Mutations in a minibinder directed at translation initiation factor IF-1

The target is translation initiation factor IF-1, with the sequence: MAKQSAIEQDGVIVEALSNAMFRVELENGHEITAHISGKMRMHYIKILPGDKVRVEMSPYDLSKGRIVFRYK

The starting design is a minibinder of 75 residues: SYEVRRELRRILRNARTIHDKRLRRVRGNPRKRRRLLGLKDLAVQMIREIDDVAHVRRIARQLLRRAREVVNAPQ

Predicted structure:
Amino acid sequence: MAKQSAIEQDGVIVEALSNAMFRVELENGHEITAHISGKMRMHYIKILPGDKVRVEMSPYDLSKGRIVFRYK
Amino acid sequence: SYEVRRELRRILRNARTIHDKRLRRVRGNPRKRRRLLGLKDLAVQMIREIDDVAHVRRIARQLLRRAREVVNAPQ
């Protein structure tokens, strides 16, 4: 089925809102709130403003996602 | 089913019509225009993955609400 993939977007961290939550500006200019993935938390990946990240979008909310990868 | 798919296409078409009207209102503001285009692209991608009318209506309402917030935002 063509509908099997999670929708992913690249973006840049604008602001840390809490330990788990970040404001992210997507490459298309849309701003979202995203939480860090459990996998990244388990590996103690630190996220700072200016970092480039990959986000999986919530299927329920255009303004929410999950950070799944930090680019070098 | 055919009826469900027809209703899904109708919901998307109506939302796109309203959204495109808003795009014209911000044509002098490149930042707002970019954000509205990005919102539209994302909503369309999400709706393609959904076969549930209630869910598609929810995403379409979010698109229009978030777009209004972009239009009305201070620069």

All structures and binding outcomes described here are computed predictions, with no experimental measurement behind them.

The first candidate carries R66Y, in the binder's third helix, and its predicted binding improves on that of the starting design. The arginine only grazes target E31 and S63, whereas the tyrosine lies against target L62 and S63 and forms hydrogen bonds to D61 and S63. Binder M46 loses its contact with target P59, but a flat ring seated on this target loop appears to be worth more. R66Y is kept, and this candidate becomes the incumbent, the design on which further mutations are made.

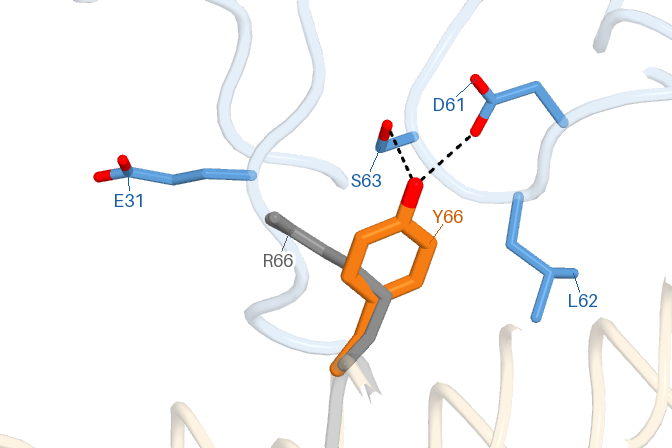
Binder mutation R66Y with target E31, D61, L62 and S63, showing the old side chain in gray, the new one in orange and the target residues in blue. The close-ups each come from a single predicted structure, whose polar contacts are dashed; the discussion ignores those that don't recur across predictions.

Judged against the incumbent, the Y66F candidate's modelled hold on the target is neither firmer nor looser. Removing the hydroxyl costs the hydrogen bonds to target D61 and S63, but the ring stays against L62 and S63 and also meets H30. Binder Q62 exchanges a hydrogen bond to the target's Y60 backbone for one to D61. The ring's fit therefore seems to matter more than the hydroxyl. The incumbent keeps its tyrosine.

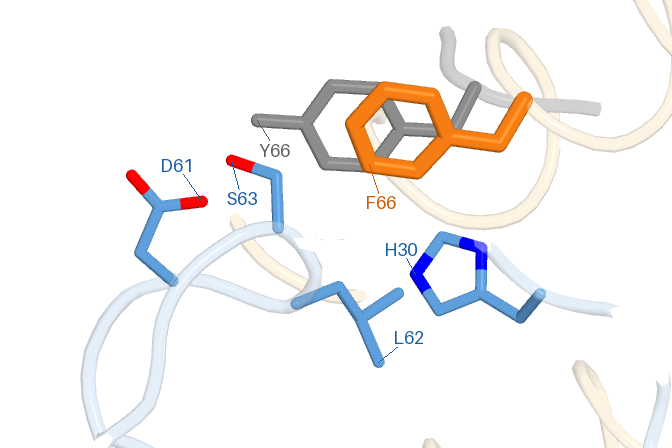
Binder mutation Y66F with target H30, D61, L62 and S63.

The predicted affinity of the Q62H candidate, set against the incumbent, comes out behind. From the third helix, the binder's glutamine forms hydrogen bonds to the backbone of target Y60 and L62 and rests against D61. Histidine preserves the contacts with Y60 and D61 but loses the bond to L62. A flexible amide probably matches the loop's backbone groups more readily than a rigid ring, and Q62 is retained.

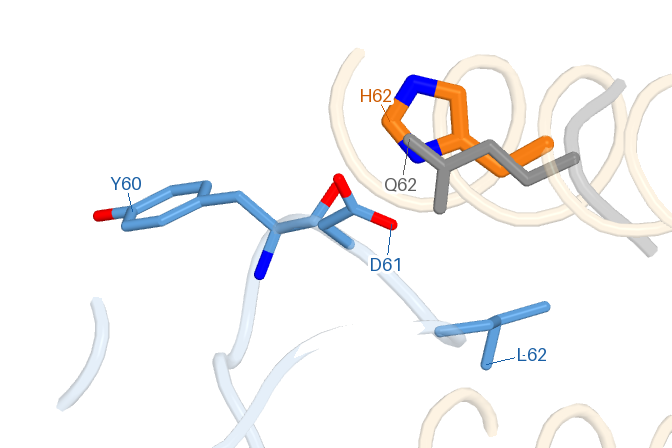
Binder mutation Q62H with target Y60, D61 and L62.

With L39S, in the second helix, predicted binding worsens sharply. The leucine sits against target H30, while the serine candidate cannot be placed on the target with confidence, so its contacts are unknown. A small polar side chain presumably cannot supply the nonpolar surface that leucine offers the histidine ring. The mutation is dropped.

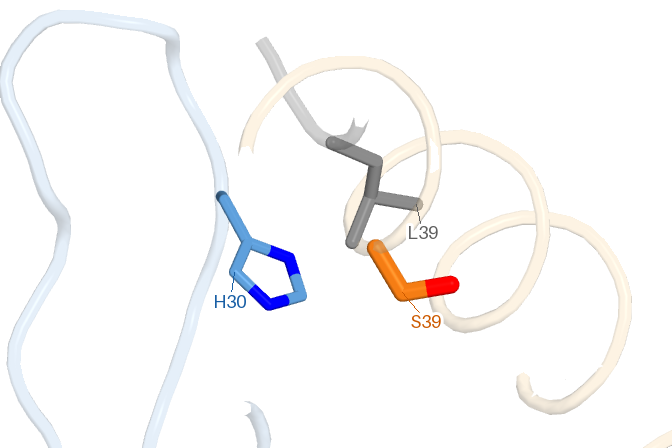
Binder mutation L39S with target H30.

The Y66A candidate's computed hold on the target is looser than the incumbent's. Alanine makes no lasting contact where tyrosine engages target D61, L62 and S63, and the return of binder M46 to target P59 does not compensate. Read alongside the phenylalanine result, this suggests that the benefit of R66Y comes from adding a well-fitting ring, and that removing the arginine is not enough. Y66 stays.

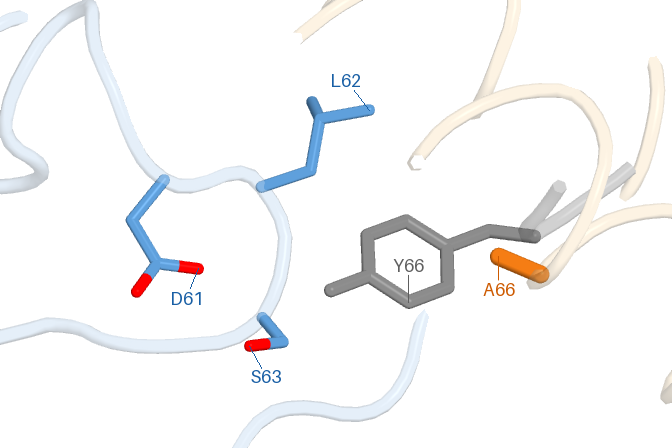
Binder mutation Y66A with target D61, L62 and S63.

For L63Y, in the third helix, predicted affinity comes out even with the incumbent. Leucine and tyrosine alike only brush target L62. The larger side chain finds no new partner, which suggests that a ring helps only where it has a surface to lie on. The incumbent is unchanged.

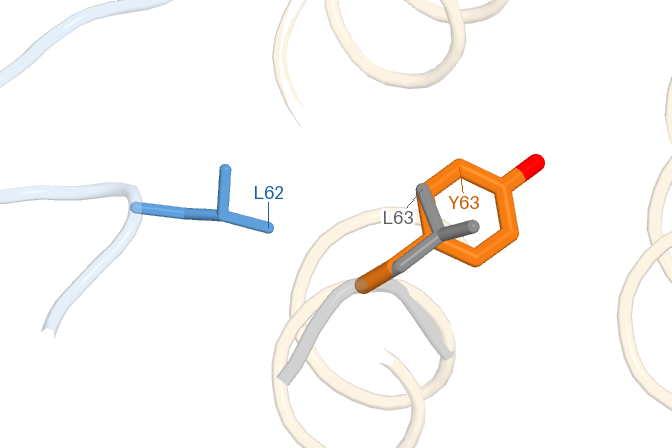
Binder mutation L63Y with target L62.

Binding with G38N is predicted to worsen greatly. This glycine, in the binder's second helix, forms a hydrogen bond to target N28 through its backbone, and with asparagine no reliable bound arrangement emerges. The likely reason is that the helix passes too close to the target here to accommodate a side chain. The glycine is kept.

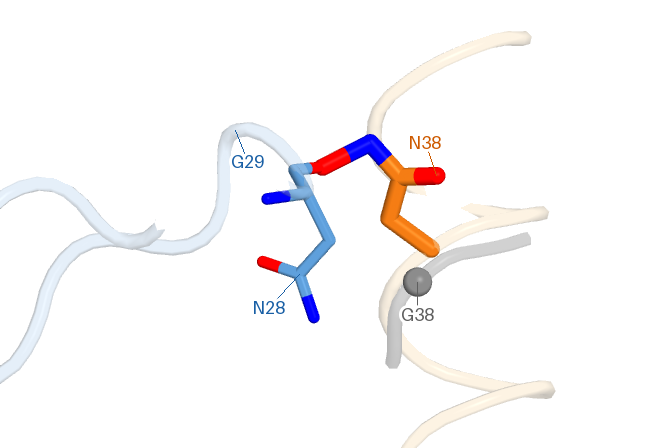
Binder mutation G38N with target N28 and G29.

Judged against the incumbent, the H55I candidate's predicted hold on the target is much firmer. The histidine, in the third helix, touches target Y60 and forms a hydrogen bond to the backbone of P59. Isoleucine gives up that bond and nestles against both residues, whose rings plausibly suit a branched hydrocarbon. Elsewhere, binder M46 and I50 come into contact with target P59, and binder D41 with target N28. Contacts are lost between binder A43 and target L62, binder M46 and target M57, and binder Q62 and the target's Y60 backbone. The gain may thus reflect a nonpolar cluster closing around the proline. This candidate, carrying R66Y and H55I, becomes the incumbent.

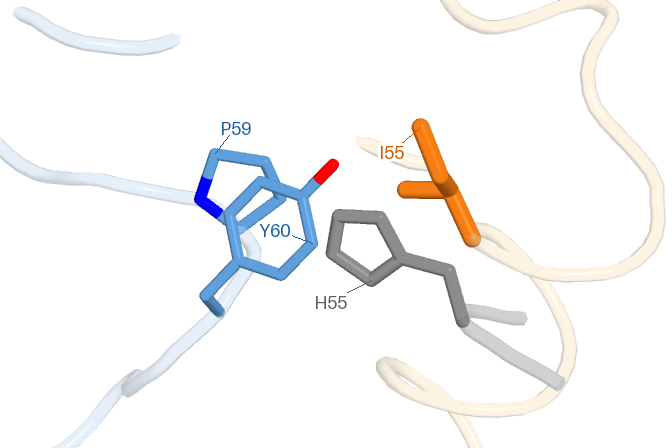
Binder mutation H55I with target P59 and Y60.

When G38N is made on this new incumbent, its predicted affinity comes out far behind. The glycine's hydrogen bonding to target N28 here includes a direct link between the two backbones, and the asparagine candidate again yields no trustworthy complex. The improvement at binder position 55 does not appear to ease the tight fit at position 38, and the mutation is discarded.

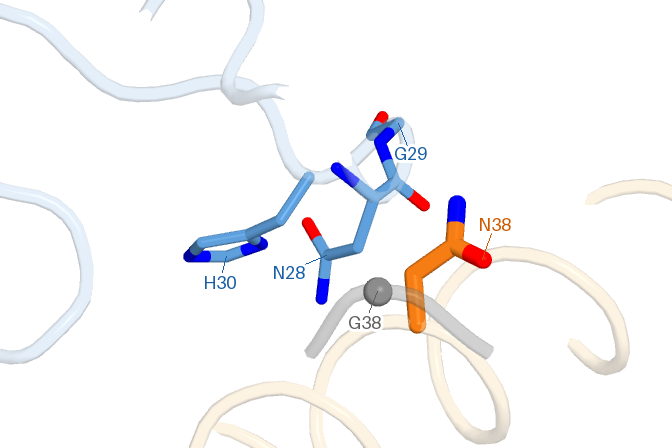
Binder mutation G38N with target N28, G29 and H30.

Predicted binding with R58H, in the third helix, holds at about the incumbent's level. Arginine and histidine each lean on target Y60 and form a hydrogen bond to its backbone. Since both interactions survive, the arginine's length and full positive charge seem dispensable. With no gain from the change, R58 remains.

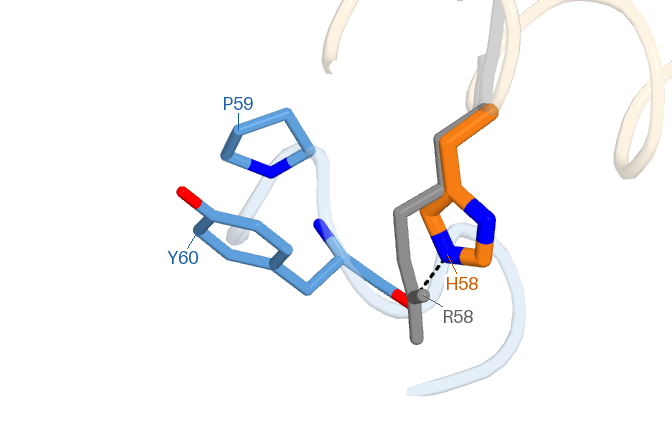
Binder mutation R58H with target P59 and Y60.

The E49M candidate's modelled hold is no firmer and no looser than the incumbent's. The glutamate, in the second helix, makes only glancing contact with target M1, S5 and A6, and methionine merely skims S5. Binder M46 picks up target M57 and S58, while binder I55 parts from target Y60. Position 49 seems too peripheral for this change in chemistry to matter, and the mutation is not carried forward.

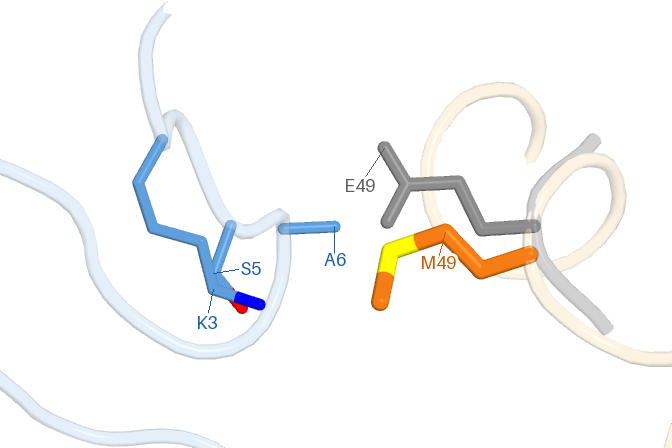
Binder mutation E49M with target K3, S5 and A6.

The computed affinity of the I50L candidate, set against the incumbent, comes out far behind. From the loop between the binder's second and third helices, isoleucine reaches target P59, whereas leucine finds no stable contact. Binder Q62 also loses its hydrogen bond to the target's D61 backbone, although binder M46 gains contact with target M57. The two side chains are isomers, so the result points to shape: branching close to the backbone may be what presents a surface to the proline. I50 is retained.

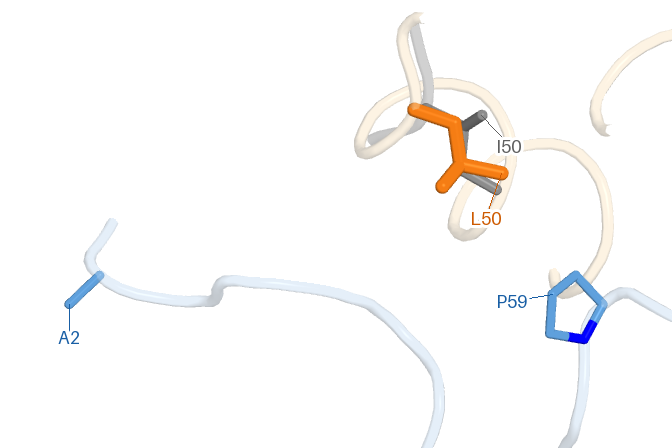
Binder mutation I50L with target A2 and P59.

With L39K, predicted binding worsens severely. Leucine lies against target H30, but the lysine candidate has no dependable placement on the target. Lysine has the length that serine lacks, yet its charge would be costly to bury. Together the two results suggest a need for nonpolar character at this position, and L39 stays.

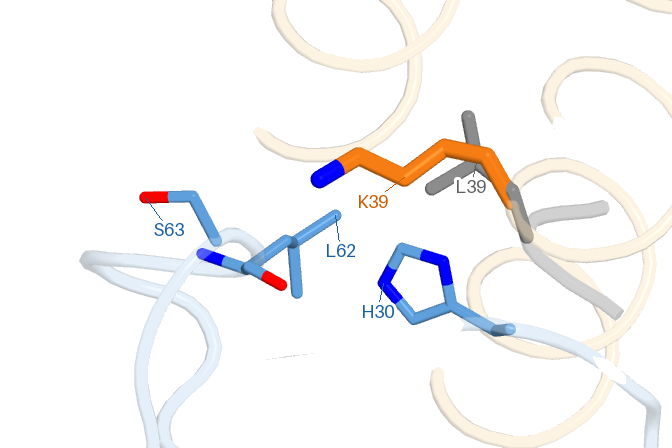
Binder mutation L39K with target H30, L62 and S63.

Relative to the incumbent, the R31N candidate's expected hold on the target is much looser. The arginine, in the second helix, forms a salt bridge with target E31, while the shorter, neutral asparagine keeps no consistent contact. Binder R35 also ceases to lie closely against E31, and binder Q62 loses its bond to the target's D61 backbone. Both charge and reach probably count here, though this mutation cannot separate them. R31 is kept.

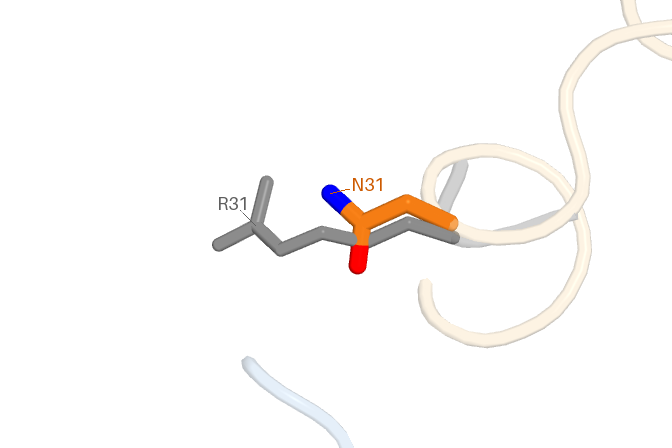
Binder mutation R31N, with the old binder laid onto the new pose and no target residue close enough to be drawn.

For G38Q, predicted affinity comes out far behind the incumbent's. Glycine allows the binder's backbone to bond directly to that of target N28, whereas glutamine leaves the bound arrangement unresolved. Placing the amide on a longer arm than asparagine's brings no relief, consistent with crowding close to the helix itself. The incumbent stands.

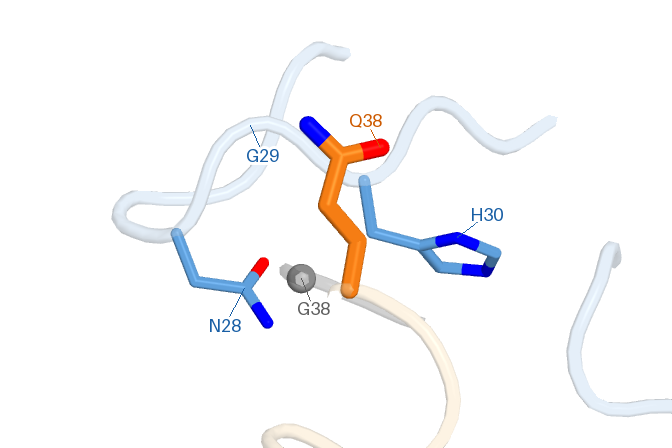
Binder mutation G38Q with target N28, G29 and H30.

Modelled binding with Y66W worsens drastically. In the incumbent, tyrosine forms a hydrogen bond to target D61 and covers L62 and S63; with tryptophan, no convincing complex is obtained. Because phenylalanine is tolerated, the site seems to accept a single six-membered ring but not the larger fused system, although there are no contacts to confirm a clash. Y66 is retained.

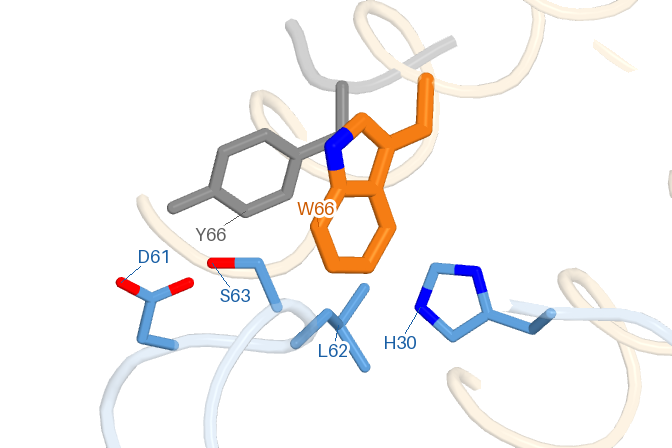
Binder mutation Y66W with target H30, D61, L62 and S63.

Judged against the incumbent, the G38K candidate's predicted hold is far looser. The glycine's close backbone pairing with target N28 gives way to a binder whose position is uncertain. A flexible, charged side chain fares as poorly as the neutral amides, which strengthens the inference that space is the constraint. G38 remains.

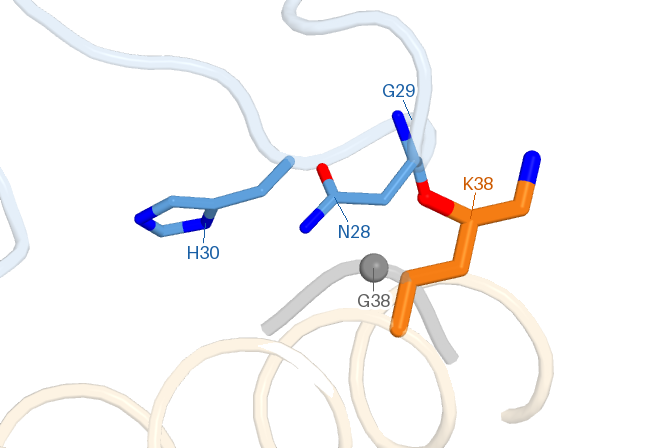
Binder mutation G38K with target N28, G29 and H30.

The predicted affinity of the R34Y candidate comes out far behind that of the incumbent. The arginine, in the second helix, forms a salt bridge with target E25 and rests on G29. Tyrosine instead bonds to the backbone of target E27 and lies against N28. Binder R31 and R35 both lose their salt bridges to target E31, and R35 its close packing there as well. New contacts from binder M46 to target M57 and from binder Q62 to target D61 do not offset this. The mutation appears to unsettle the whole charged patch, and it is not adopted.

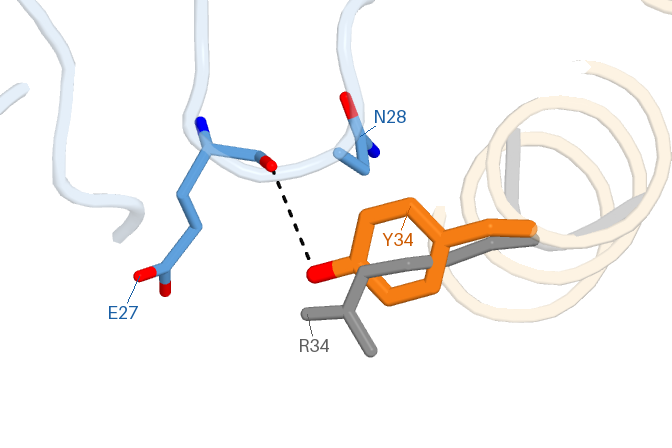
Binder mutation R34Y with target E27 and N28, the old binder laid onto the new pose.

The best design overall carries R66Y and H55I and is predicted to bind far better than the starting design, with a confidently modelled interface. Its sequence is: SYEVRRELRRILRNARTIHDKRLRRVRGNPRKRRRLLGLKDLAVQMIREIDDVAIVRRIARQLLRYAREVVNAPQ

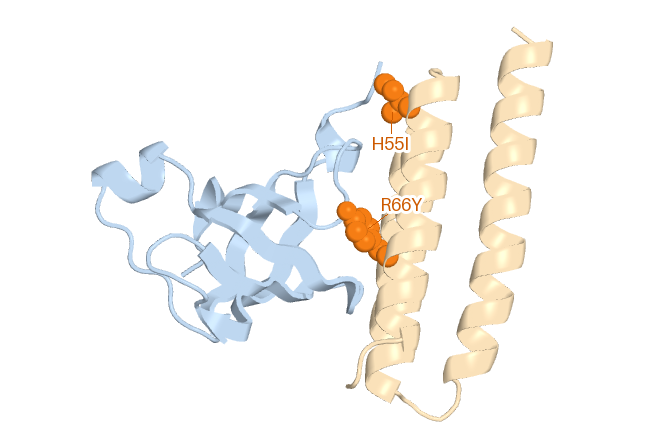
The whole final complex, with the target in pale blue, the binder in pale orange and the side chains that differ from the start as orange spheres.

Along the binder's second helix, the predictions favor long, positively charged side chains facing the target's acidic strand residues: R31 and R35 opposite target E31, and R34 opposite target E25. They favor glycine at position 38, where the backbone meets target N28, and a nonpolar leucine at position 39 against target H30. Binder D41 also engages target N28, and binder L42 rests on target Q9, M57 and L62, though these two, like R35, are supported by modelled contacts alone.

Around the target loop from P59 to S63, the predictions favor closely fitted nonpolar side chains together with hydrogen bonds to the backbone. Isoleucines at binder positions 50 and 55 gather around target P59, alongside the untested M46 and I59. Glutamine suits binder position 62, either arginine or histidine serves at 58, and tyrosine or phenylalanine fits at 66. The mutations tried at binder positions 49 and 63 make little difference. The predictions weigh against adding a side chain at binder position 38, placing a polar or charged residue at 39, removing the charge at 31 or 34, substituting leucine at 50 or histidine at 62, and either deleting or enlarging the ring at 66.